# Designing a minibinder against dihydroneopterin aldolase

A leucine lies exposed on a helix of dihydroneopterin aldolase from Verrucomicrobiota, with alanines and negatively charged glutamates around it. A 69-residue minibinder is modeled against this partly greasy, partly acidic surface. Every structure here is computed, so read each effect on binding as a prediction, not a measurement.

Target sequence: MTDTIEIRKLRVTTHIGVPDEERAAPQELLLSIVMTPQASFRHLGDDIAQTVDYYAVSLELEALAAEKPRKLIETLAADVADHLLSHHPLRRVDVLVEKFILPNTECVAVRTVREKVA

Starting binder: SKYLYNLLAELIDKLIEKAKEGDEESAKVFADIIERLASSMVRNGIAKSPSPDLKLLENGFEFKFSLKR

That leucine is the target's L59, and binder helix 2 covers it with I33, R36 and L37. Along the same binder helix, F30 lies over target A63, A66 and E67, while S40 meets target Y55. Binder helix 1 sets Y3 and L7 against target E60, and K14 and K18 against target E67. Each round changes the best design so far and is compared with it.

## Round 1: L7→I and F30→N

With L7→I and F30→N, predicted affinity falls sharply. The variant cannot be placed reliably, leaving only the old contacts to reason from. Asparagine is a small, polar substitute for the ring covering target A63, A66 and E67, and isoleucine branches differently from the leucine against target E60. Either could spoil the fit.

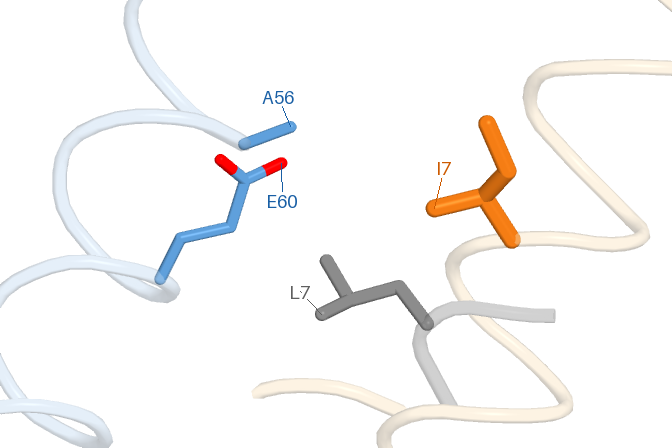
L7→I near target A56 and E60, overlaid on the earlier pose, with the old side chain gray, the new one orange and target residues blue. Throughout, dashed lines are the polar contacts of just the one model drawn; a bond that most other predictions lack is treated as absent in the text.

## Round 2: Y3→W

Y3→W scores below the starting design. Binder Y3, in helix 1, rests against target E60 and H88 and hydrogen-bonds to both. Tryptophan is bulkier and lacks the hydroxyl, a plausible explanation, although its own placement is uncertain.

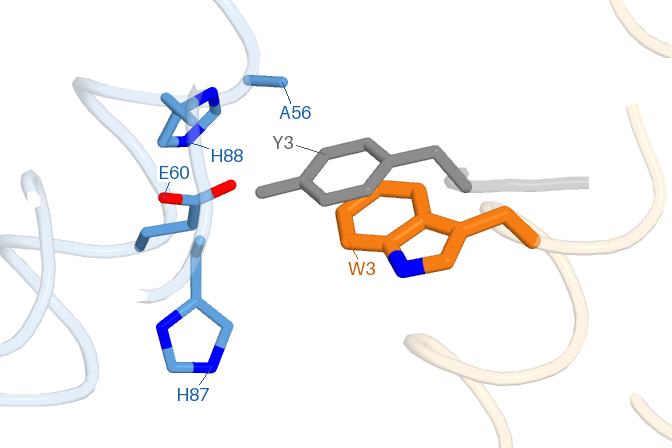
Y3→W overlaid on the earlier pose, with target A56, E60, H87 and H88.

## Round 3: S26→R and R36→W

Together, S26→R and R36→W are expected to hurt badly, and no trustworthy complex emerges. Binder S26 only grazes target A66, whereas R36 lies along target L59 and forms a salt bridge, a pairing of opposite charges, with target E62. Tryptophan cannot supply that charge, but the long arginine at 26 may also interfere.

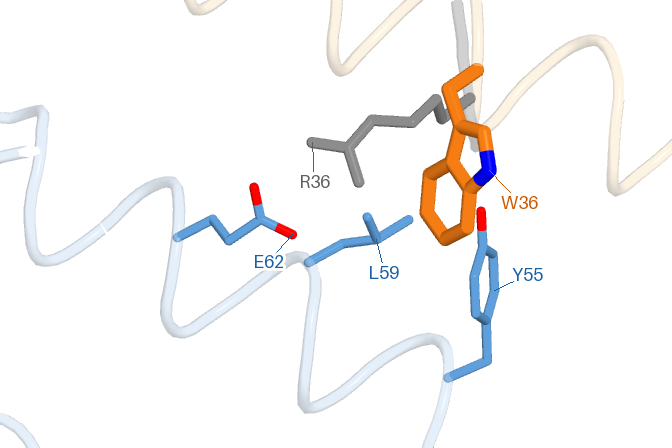
R36→W overlaid on the earlier pose, with target Y55, L59 and E62.

## Round 4: E25→M and S26→A

Predicted binding is reduced by E25→M and S26→A. Binder E25, in helix 2, hydrogen-bonds to H15 in a target loop, and methionine is a poor partner for such a bond. With the new arrangement uncertain and the neighboring serine also replaced, this remains a possible cause.

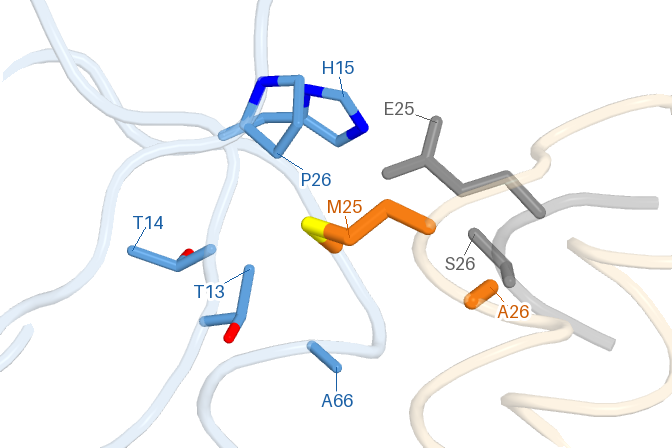
E25→M and S26→A with target T13, T14, H15, P26 and A66.

## Round 5: L4→K and E25→S

L4→K with E25→S scores far below the starting design, and the binder's position is unresolved. Serine may be too short to reach target H15. In helix 1, lysine puts a charge where leucine brushes target D53 and A56. A nearby aspartate might seem welcoming, but this pair gives no sign of a benefit.

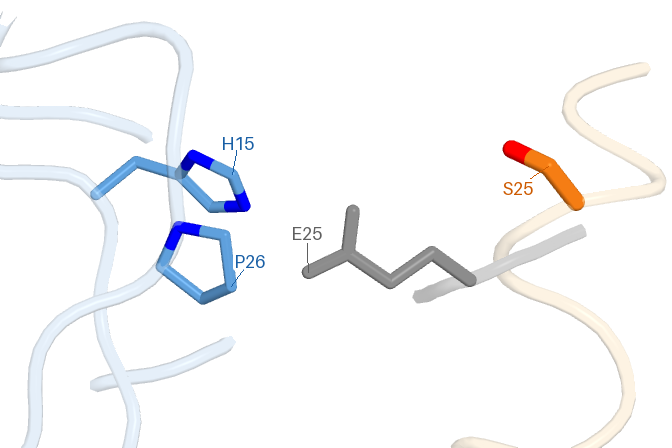
E25→S overlaid on the earlier pose, with target H15 and P26.

## Round 6: R36→F and L37→Y

The predicted effect of R36→F and L37→Y is strongly negative. Both original side chains press on target L59. Rigid rings may crowd that leucine, and neither offers a positive charge to target E62, though the modeled complex is too uncertain to show what happens.

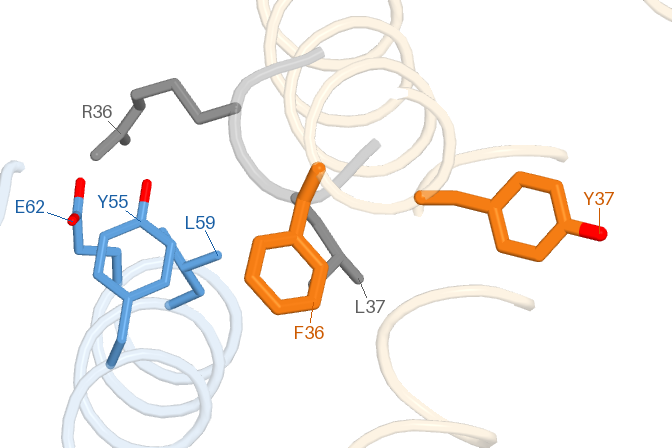
R36→F and L37→Y overlaid on the earlier pose, with target Y55, L59 and E62.

## Round 7: P52→V

Predicted affinity rises with P52→V, which is carried forward. Neither residue makes lasting contact with the target. Position 52 lies in binder strand 1, and valine generally suits strands better than proline, which lacks a backbone NH. The gain may therefore come through the binder's own fold.

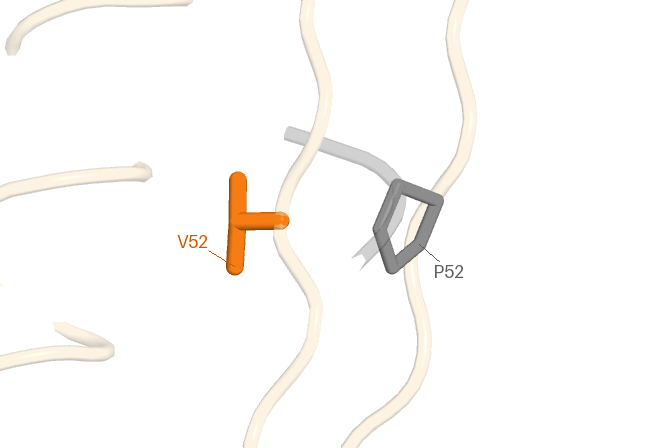
P52→V with the old binder overlaid on the new pose and no target residue close enough to draw.

## Round 8: L4→Y and L57→K

L4→Y and L57→K score above the best design so far, and both are kept. Where leucine only skims the surface, binder Y4 lies against target D53 and hydrogen-bonds to it, a natural role for a hydroxyl beside a carboxylate. Meanwhile, binder Y3 loses its hydrogen bond to target H88. Position 57, in the binder strand, has no regular target contact before or after, but could still contribute.

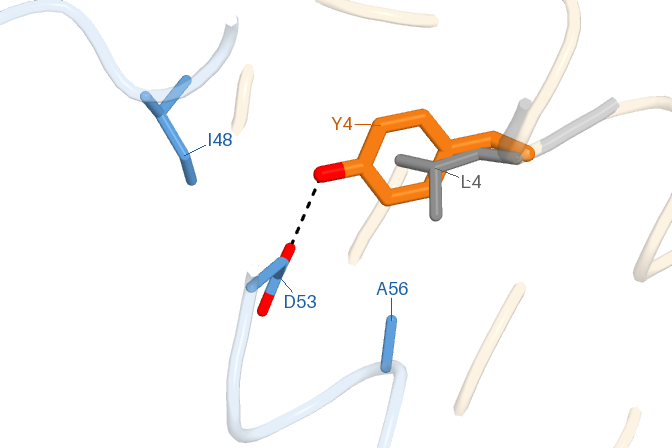
L4→Y with target I48, D53 and A56.

## Round 9: E10→K and P50→F

Predicted binding is improved by E10→K and P50→F, and both stay. Binder K10, in helix 1, lightly touches target H87, where glutamate has no persistent contact. Position 50 stays clear of the target, and binder K14 loses its salt bridge to target E67. The contacts hardly explain the gain. Removing another strand proline might help, as might a more positive charge near an acidic surface.

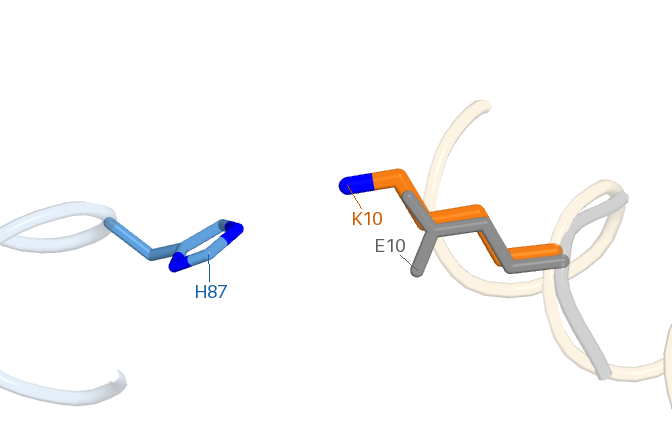
E10→K beside target H87.

## Round 10: Y4→W and R36→E

Predicted affinity falls steeply with Y4→W and R36→E, and no dependable placement is found. Tryptophan removes the hydroxyl available to target D53. Glutamate at binder position 36 would face target E62 with a like charge, probably turning attraction into repulsion. The pairing leaves each swap's share unknown.

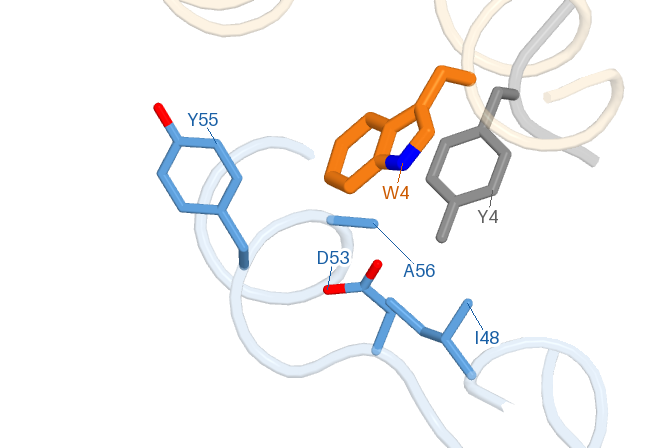
Y4→W with target I48, D53, Y55 and A56.

## Round 11: V29→R

V29→R leaves predicted binding essentially unchanged and is not adopted. By now, binder V29 in helix 2 only brushes target A66. Arginine rests on that alanine and reaches target T13, adding packing and a hydrogen bond. The cost of immobilizing a long, well-hydrated side chain may cancel what those contacts offer.

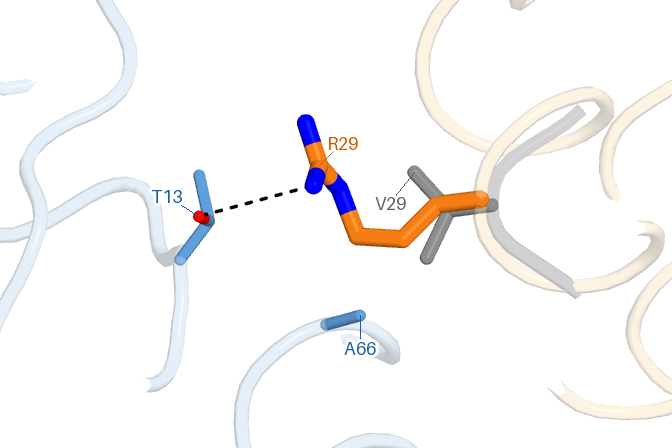
V29→R with target T13 and A66.

## Round 12: S26→T and L56→F

The pair S26→T and L56→F is expected to help, and it joins the best design so far. Binder S26 has no consistent target contact at this stage, while threonine, larger by a methyl group, just reaches target A66. Strand position 56 stays off the interface. So small a contact change leaves the improvement largely unexplained.

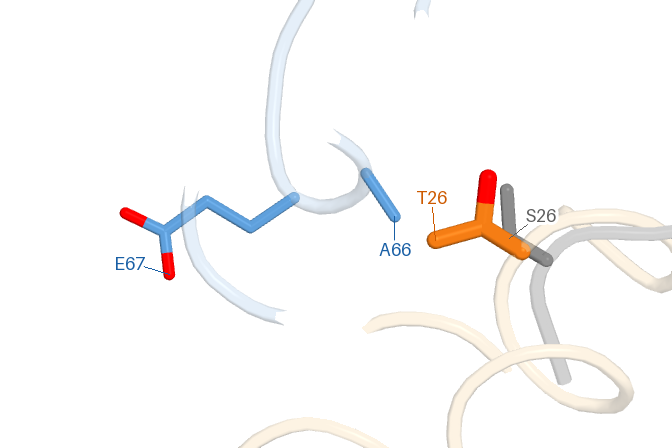
S26→T with target A66 and E67.

## Round 13: L7→K

L7→K scores far below the best design so far. Lysine still lies against target E60 and even adds a salt bridge, but binder F30 loses its packing on target A66. Leucine's shape may help seat the two binder helices together on the target, a role that a flexible, charged side chain would fill poorly. A new salt bridge is no guarantee of a better design.

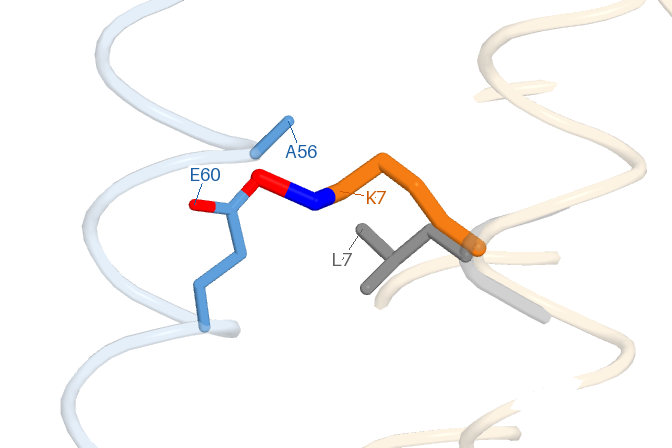
L7→K with target A56 and E60.

## Round 14: Y5→F

The predicted effect of Y5→F is about neutral, so tyrosine stays. Neither ring at this helix 1 position engages the target steadily, and the hydroxyl appears to matter little.

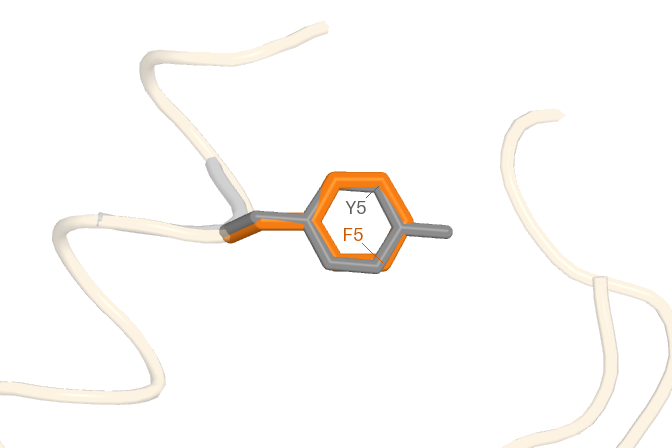
Y5→F, with no target residue near enough to draw.

## Round 15: L7→K and I33→R

Combining L7→K with I33→R greatly reduces predicted binding, and the binder's placement becomes unclear. Binder I33 nestles among target L59, E62 and A63, where arginine would bring bulk and charge to a largely nonpolar spot. However, L7→K alone already causes a large drop, so the arginine's effect cannot be separated out.

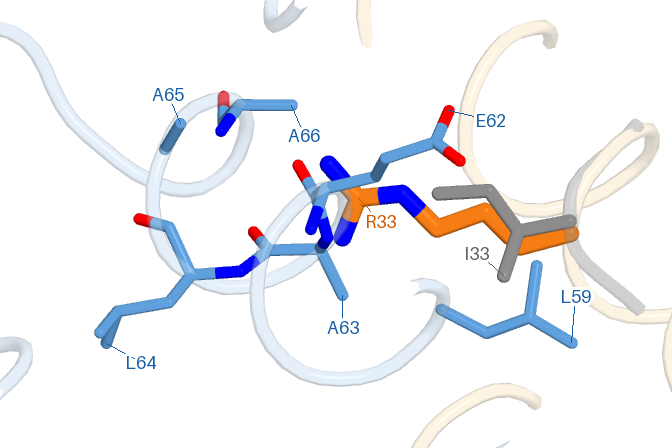
I33→R overlaid on the earlier pose, with target L59, E62, A63, L64, A65 and A66.

## Round 16: F30→V and R36→T

F30→V and R36→T are expected to hurt severely. Both shorten side chains on binder helix 2. Valine would cover less of target A63, A66 and E67, and threonine has neither arginine's reach along target L59 nor its charge for target E62. Without a credible modeled complex, these remain inferences.

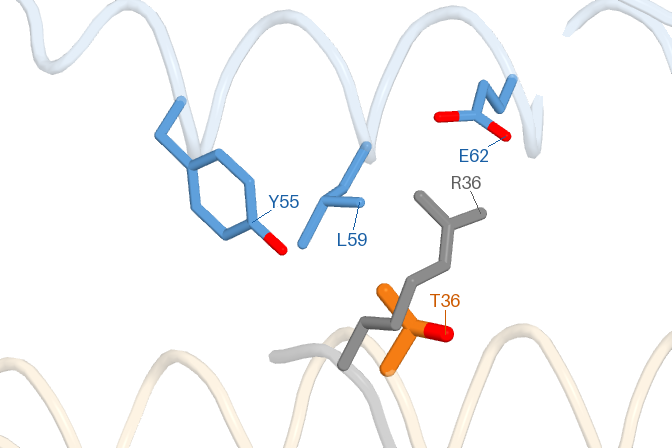
R36→T overlaid on the earlier pose, with target Y55, L59 and E62.

## Round 17: R36→F

With R36→F alone, predicted affinity falls a long way, and again the binder cannot be reliably positioned. This round isolates position 36. Phenylalanine could in principle cover target L59, so greasiness seems insufficient. Arginine's flexible stem and positive tip probably suit target L59 and E62 together, which fits the poor showing of variants carrying tryptophan, glutamate or threonine here.

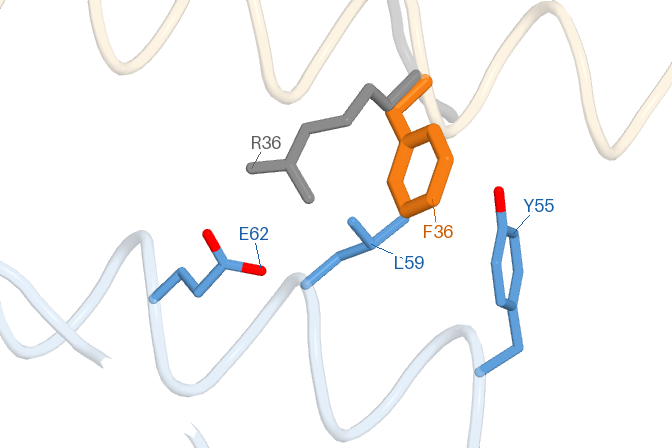
R36→F with target Y55, L59 and E62.

## Round 18: Y4→L and F50→Y

Predicted binding is roughly unchanged by Y4→L and F50→Y, and neither is kept. Leucine gives up the hydrogen bond to target D53 and returns to skimming it and target A56. Strand position 50 remains out of contact. Unless the swaps offset each other, that bond is dispensable, a reason not to credit round 8 to Y4 alone.

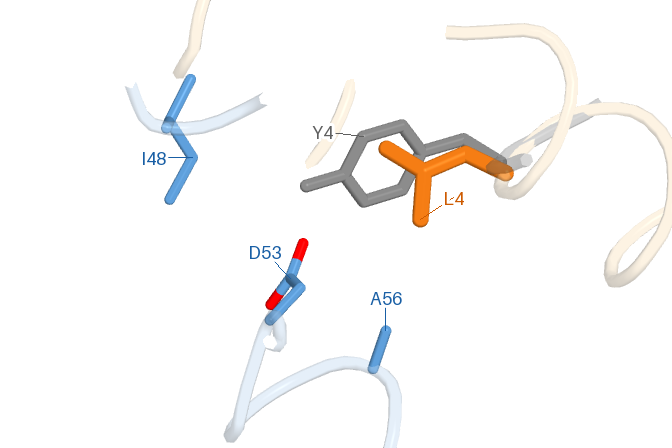
Y4→L with target I48, D53 and A56.

## Round 19: T26→E

The predicted effect of T26→E is negative, so threonine stays. In place of a light touch on target A66, the new glutamate hydrogen-bonds to target H15, while binder E25 loses its own bond to that histidine. The adjacent glutamates may compete for one partner and repel each other.

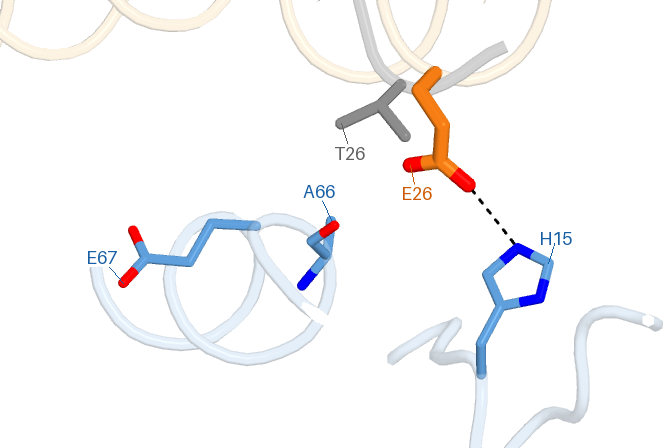
T26→E with target H15, A66 and E67.

## The final design

The best design overall comes from round 12 and carries L4→Y, E10→K, S26→T, P50→F, P52→V, L56→F and L57→K. It scores far above the start, and its interface is predicted with confidence.

Final binder: SKYYYNLLAKLIDKLIEKAKEGDEETAKVFADIIERLASSMVRNGIAKSFSVDLKFKENGFEFKFSLKR

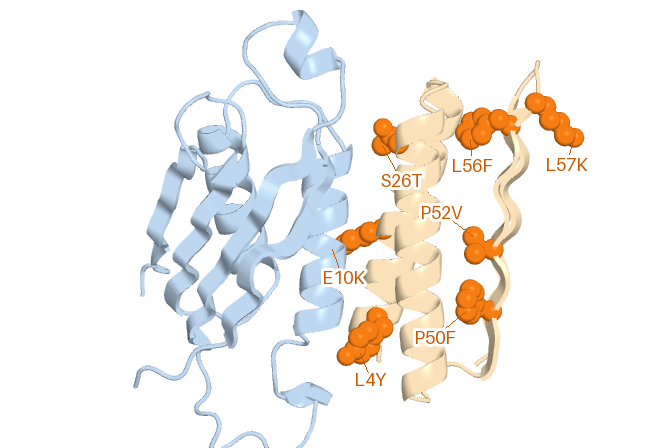
The final complex, with the target pale blue, the binder pale orange and side chains that differ from the start as orange spheres.

## What this target wants from a binder

The predictions favor nonpolar cover along the target helix, with polar partners around it. The clearest preferences, from single swaps, are for binder R36 across target L59 and E62, and for L7 and Y3 against target E60. Y3 hydrogen-bonds to that glutamate and also rests on target A56 and H88.

Binder F30 spreads its ring over target A63, A66 and E67, while I33 and L37 pack aliphatic side chains against target L59. These look worth preserving, although they are changed only in pairs. At the edges, binder E25 hydrogen-bonds to target H15, K18 to the backbone of target E67, and Y4, which seems less essential, to target D53. Binder S40 rests on target Y55.

The predictions argue against losing arginine at binder position 36, or placing lysine at 7, tryptophan at 3 or glutamate at 26. Extra contacts do not reliably raise predicted affinity, and every improving round includes a swap in the binder strand, away from the target. The modeled results thus favor keeping the central contacts intact while refining the fold that supports them.